# Designing a minibinder for the McjB C-terminal domain

The surface this binder covers combines exposed hydrophobic side chains, several aspartates, and a stretch where a loop runs into a strand and offers its backbone for hydrogen bonding. It belongs to a bacterial microcin J25-processing protein McjB C-terminal domain-containing protein.

Target sequence: MGNLQELVLNFRRVMERLNPSDFVGTSLSVSKFPSACCDDASQILAAYLTDNGFSGAALIRGEYGGKSEELHSHVWLDLDGFKIDVTADQFNKRGYDNPSVIIAQENEFLETFETTNDGIADFRIHLKDYSDPGLESDFESCYKVVLSHLSAQA

Starting minibinder: LEEAKYVLDEDALSYMSEAQATFLRTKLAQAVARFQNSPEPNITAFRLQLKYVRSHFLHFLDQVPDDDDDEDLPAIKKRHSR

The 82-residue binder meets this surface with its third and fourth helices. Each variant is made from the parent sequence, the best design so far, and compared with it. All structures and outcomes here are computed, and none is measured in an experiment.

1. Do arginine in place of Lys27 and serine in place of Ala45 compromise binding? No, predicted binding matches the parent's. On helix 3, Arg27 keeps the salt bridge to target Asp138, adds one to Asp132 and rests against Leu135, but gives up a hydrogen bond to the Gly25 backbone. On helix 4, Ser45 turns a glancing contact into hydrogen bonds with target Asp129 and Ser131. The new contacts bring no net advantage, and neither substitution is kept.

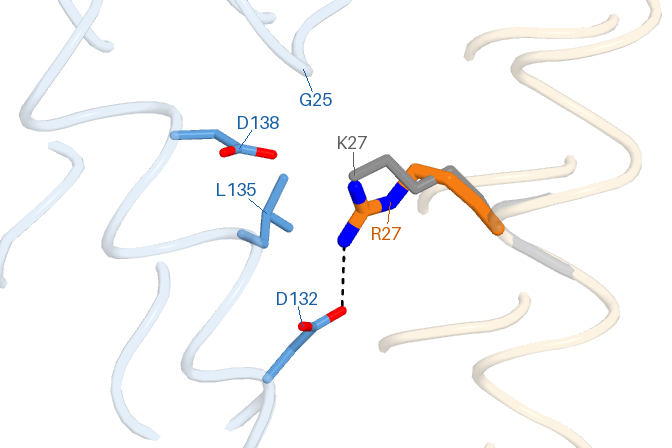
Arginine in place of Lys27 near target Gly25, Asp132, Leu135 and Asp138, with the old side chain gray, the new one orange and target residues blue. In every panel, a dashed line is a polar contact in that particular model; the description keeps to bonds found in a majority of the models.

2. How do glutamine in place of Arg34 and glycine in place of Asp62 alter recognition of the target? Predicted recognition worsens. Position 34 trades its salt bridge with target Asp132 for a hydrogen bond to the Ser131 backbone. Binder Asp62, on helix 4, lies against target Leu71 and hydrogen-bonds to His72 and Ser73, whereas glycine retains only a backbone bond to Arg94. Either loss could be responsible, and the parent sequence stays.

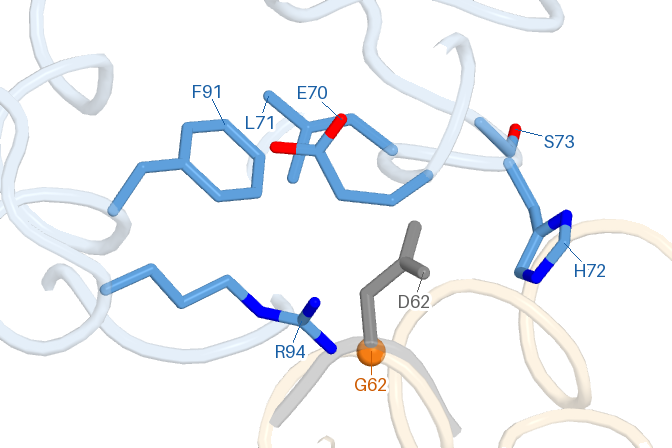
Glycine in place of Asp62, with target Leu71, His72, Ser73 and Arg94.

3. Does tryptophan in place of Gln63 weaken or strengthen binding? It weakens predicted binding. The glutamine, on helix 4, hydrogen-bonds to target Ser35, Gln90 and Lys93, while tryptophan keeps only the packing against Ala36. A bulky ring probably cannot satisfy this polar site as an amide does, and new bonds elsewhere do not compensate. Glutamine stays.

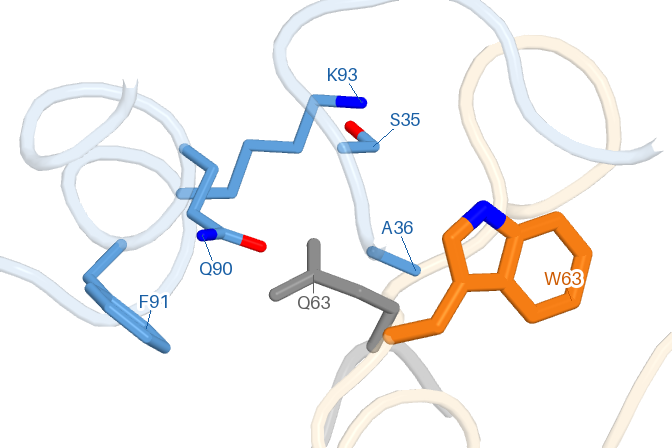
Tryptophan in place of Gln63, with target Ser35, Ala36, Gln90 and Lys93.

4. Is arginine in place of Tyr52 likely to strengthen binding? Yes, predicted binding improves. The tyrosine, on helix 4, hydrogen-bonds to target Asp40 and touches Leu135. Arginine forms a salt bridge with Asp40 and lies against Tyr130, Leu135 and Phe139. Its charged tip and long stem seem to suit an acid with hydrophobic neighbors, even though binder Lys27 loses its bridge to target Asp138. This variant becomes the parent sequence.

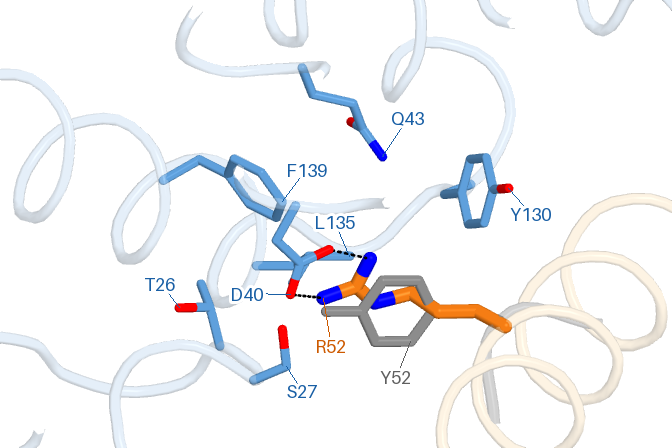
Arginine in place of Tyr52, with target Asp40, Tyr130, Leu135 and Phe139.

5. Is binding lost with aspartate in place of Asn42? No, it is predicted to be preserved. This loop position only grazes target Ser131 with either side chain, so the added charge probably has little to act on. The parent keeps asparagine.

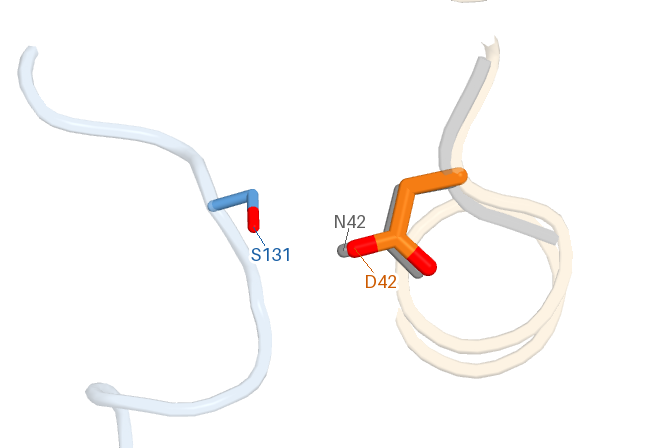
Aspartate in place of Asn42, beside target Ser131.

6. Where does the variant with tyrosine in place of His59 and asparagine in place of Phe60 stand? Far behind the parent in predicted binding. On helix 4, His59 nestles against target Ala36, Cys38 and Asp39 and hydrogen-bonds to Ser73, while Phe60 covers target Ser27, Val30 and Ala36. Both replacements sit elsewhere: Tyr59 by target Leu71 and Arg94, and Asn60 by target Tyr64, Glu69, Glu70 and His72. Vacating the original patch probably explains the drop, though the two effects cannot be separated. Both substitutions are discarded.

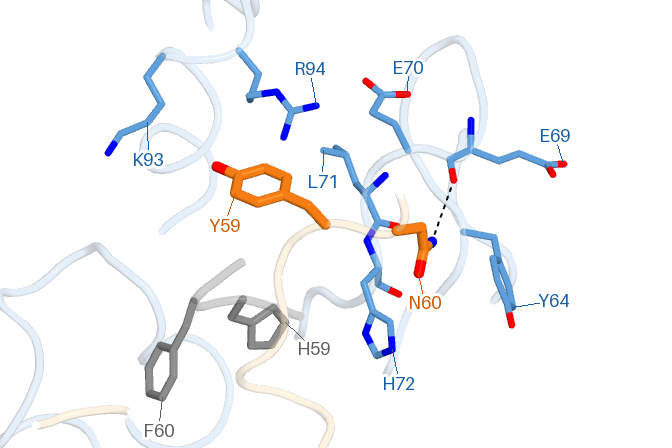
Tyrosine in place of His59 and asparagine in place of Phe60, with the old binder overlaid on the new pose near target Tyr64, Glu70, Leu71, His72 and Arg94.

7. Do lysine in place of Gln20 and phenylalanine in place of Leu48 compromise binding? No, modelled binding is about equal. Lys20 still touches target Val30 and Ser31, though without glutamine's hydrogen bond to the serine. Phe48 rests on target Asp129 and Tyr130 just as leucine does. Much the same surface is covered, and the parent is retained.

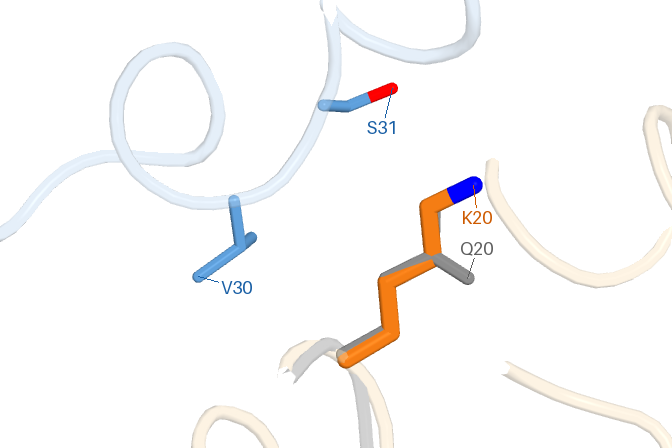
Lysine in place of Gln20, with target Val30 and Ser31.

8. How does aspartate in place of Glu18 alter recognition? Predicted recognition is essentially unchanged. Neither acid makes a lasting contact with the target from this helix 3 position, so shortening the side chain presumably matters little. Glutamate stays.

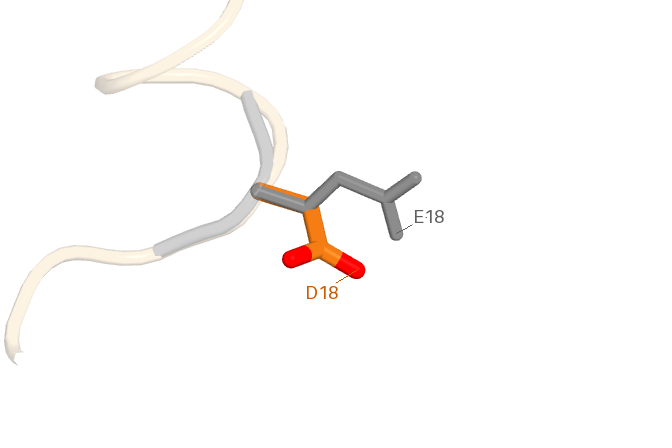
Aspartate in place of Glu18, with no target residue near enough to draw.

9. Does serine in place of Asp62 weaken or strengthen binding? It weakens it, by prediction. Like glycine earlier, serine keeps the backbone bond to target Arg94 but loses the hydrogen bonds to His72 and Ser73. Binder Leu58 and Leu61 also lose their packing against target His72. This substitution stands alone, so it shows that aspartate matters here, probably because its carboxylate reaches backbone groups that a short hydroxyl cannot. Aspartate stays.

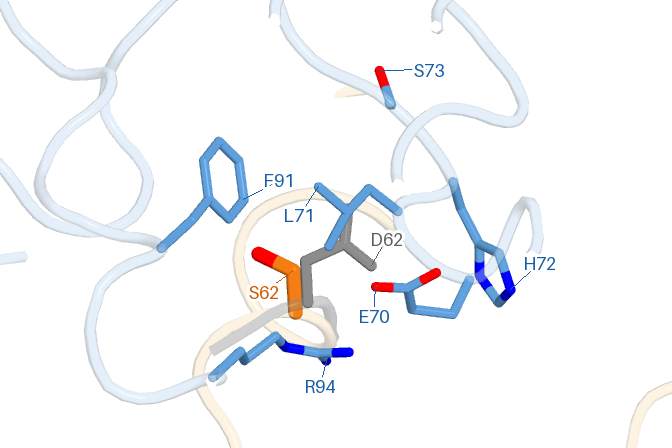
Serine in place of Asp62, with target Leu71, His72, Ser73 and Arg94.

10. Are glutamine in place of Leu61 and serine in place of Asp66 likely to strengthen binding? No, the pair is predicted to be neutral. Leucine's packing against target His72 dwindles to a light touch, and loop position 66 loses its faint contact with target Arg94. Both positions appear peripheral, and neither substitution is carried forward.

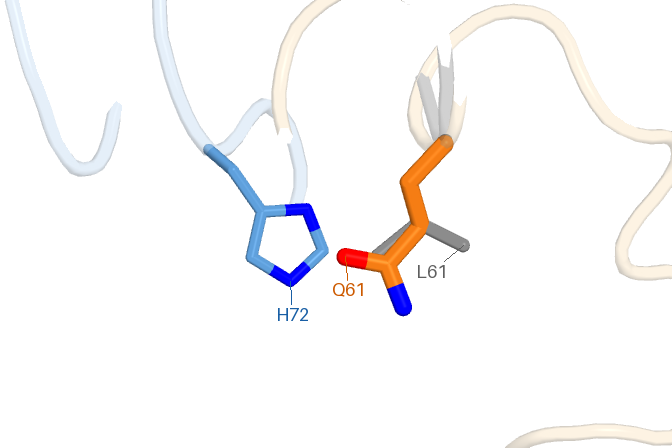
Glutamine in place of Leu61, beside target His72.

11. Is binding lost with proline in place of Asp62 and glutamate in place of Gln63? Yes, predicted binding declines steeply. Pro62 holds none of aspartate's contacts, Glu63 gives up the bonds to target Gln90 and Lys93 and merely brushes Arg94, and the binder shifts on the target. Proline lacks a backbone amide hydrogen and may distort this end of helix 4, but its share of the damage is unknown. The parent stands.

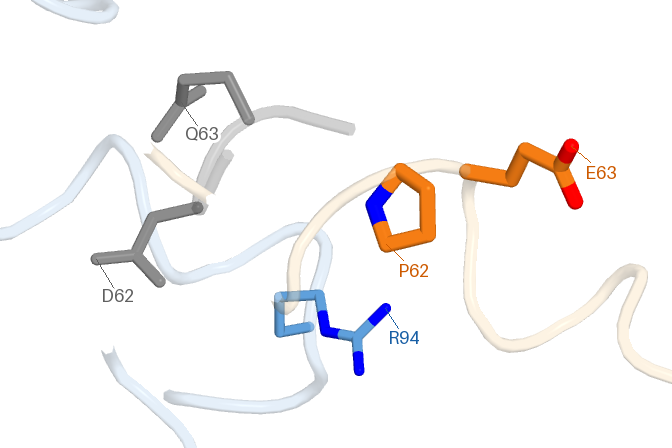
Proline in place of Asp62 and glutamate in place of Gln63, with the old binder overlaid on the new pose near target Arg94.

12. Where does the variant with proline in place of Arg52 and valine in place of Arg82 stand? Behind the parent in computed binding. Pro52 still touches target Tyr130 but loses the Asp40 salt bridge and the packing against Leu135 and Phe139. At the binder's end, Val82 gains a contact with target Tyr64. The losses at position 52, perhaps with helix strain, are the likelier cause, though not an isolated one. Neither is kept.

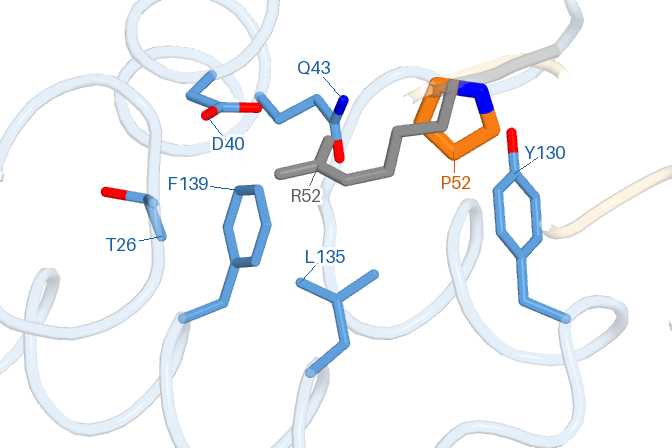
Proline in place of Arg52, with target Asp40, Tyr130, Leu135 and Phe139.

13. Do alanine in place of Arg34 and tryptophan in place of Arg52 compromise binding? Yes, they are predicted to. Ala34 no longer reaches target Asp132, and Trp52 packs against target Tyr130 and Leu135 but cannot form a salt bridge with Asp40. Binder His56 picks up a hydrogen bond to that aspartate, apparently too little to offset the lost charge pairs. Either substitution may contribute, and both arginines stay.

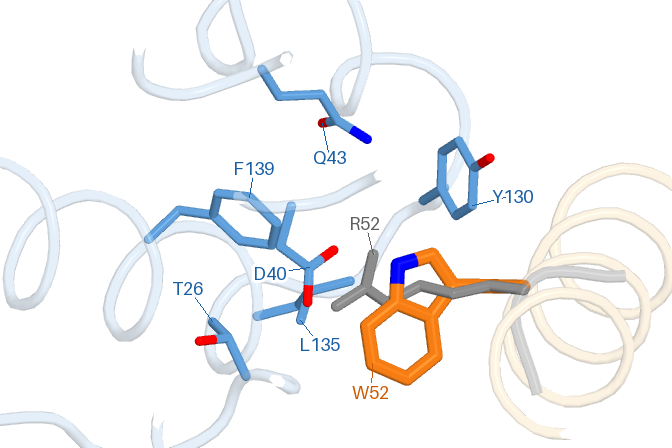
Tryptophan in place of Arg52, with target Asp40, Tyr130, Leu135 and Phe139.

14. How do glycine in place of Gln49 and arginine in place of His56 alter recognition? Modelled recognition holds steady. Gly49 loses a hydrogen bond to the backbone of target Tyr130. Arg56 forms salt bridges with target Asp39 and Asp40, where histidine makes little contact, but it also approaches the positive charge of target Arg61, which loses its bond to binder Ser55. Gains and losses may cancel, and the parent remains.

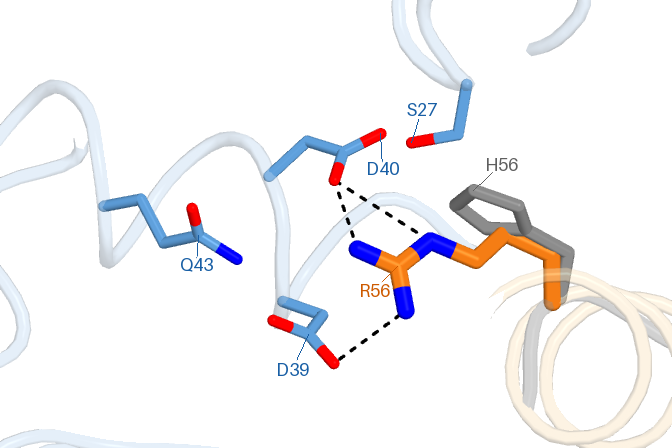
Arginine in place of His56, with target Ser27, Asp39, Asp40 and Gln43.

15. Do asparagine in place of Arg47 and proline in place of Asp68 weaken or strengthen binding? They strengthen predicted binding. Neither position has a lasting target contact before or after, so direct contacts do not explain the gain. Elsewhere, the backbone of binder Lys77 bonds to target His72 and binder Arg82 settles against target Tyr64, while binder Gln63 loses contacts with target Lys93. A loop stiffened by proline might help position the binder's tail, but neither substitution can be credited alone. Both enter the parent sequence.

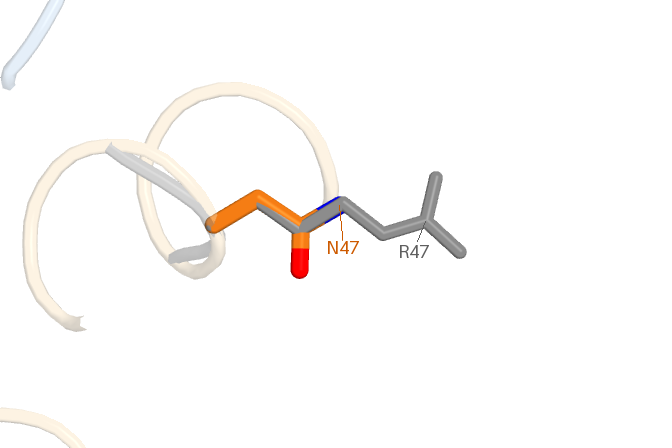
Asparagine in place of Arg47, with no target residue near enough to draw.

16. Are glutamate in place of Leu48 and glycine in place of Arg82 likely to strengthen binding? No, they are expected to weaken it. Glu48 keeps contact with target Tyr130 but not Asp129, perhaps through repulsion between the acids. Gly82 forfeits salt bridges to target Glu69 and Glu114 and most of the contact with Tyr64. Binder Lys51 also loses its bridge to target Asp118. Any of these could matter, and the parent is kept.

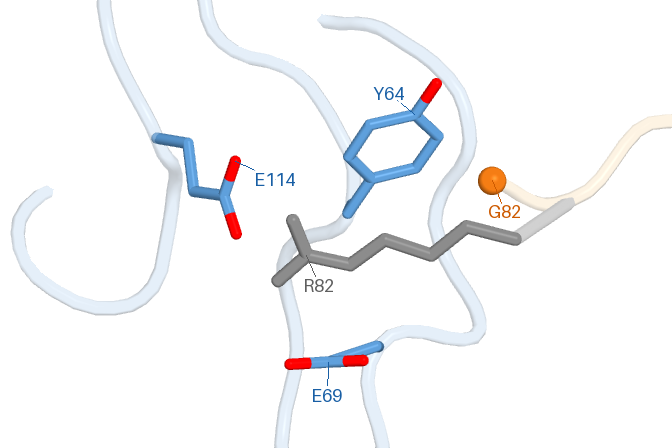
Glycine in place of Arg82, with target Tyr64, Glu69 and Glu114.

The best design is variant 15, with arginine in place of Tyr52, asparagine in place of Arg47 and proline in place of Asp68. It is predicted to bind far better than the starting design, and its interface is modelled with confidence.

Final sequence: LEEAKYVLDEDALSYMSEAQATFLRTKLAQAVARFQNSPEPNITAFNLQLKRVRSHFLHFLDQVPDDPDDEDLPAIKKRHSR

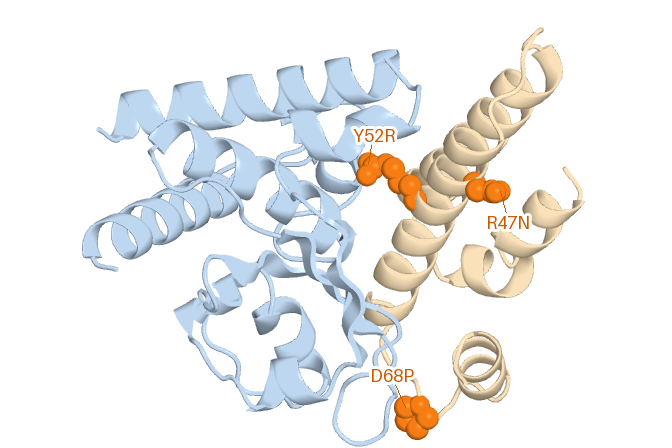
The whole final complex, with the target pale blue, the binder pale orange and the substituted Asn47, Arg52 and Pro68 side chains as orange spheres.

What, then, does this target want from a binder? The predictions favor an interface carried by helix 4. Position 52 does best with arginine, which pairs with target Asp40 while packing among hydrophobic neighbors. Position 62 favors aspartate, for the backbone of target His72 and Ser73, and position 63 favors glutamine, for target Ser35 and Gln90. Histidine at 59 and phenylalanine at 60 are favored together over the patch around target Ala36.

With less certainty, because they change only in pairs, the predictions support keeping binder Arg34 and Arg82 beside target acids, a hydrophobic residue at 48, and Asn47 together with Pro68. Binder positions 18, 20, 42, 61 and 66 tolerate the substitutions tried, and extra salt bridges do not guarantee a gain. The predictions argue against shortening Asp62, putting a bulky ring at 63, replacing His59 and Phe60 together, and variants that remove the charge at 52 or bring proline into the contact positions of helix 4.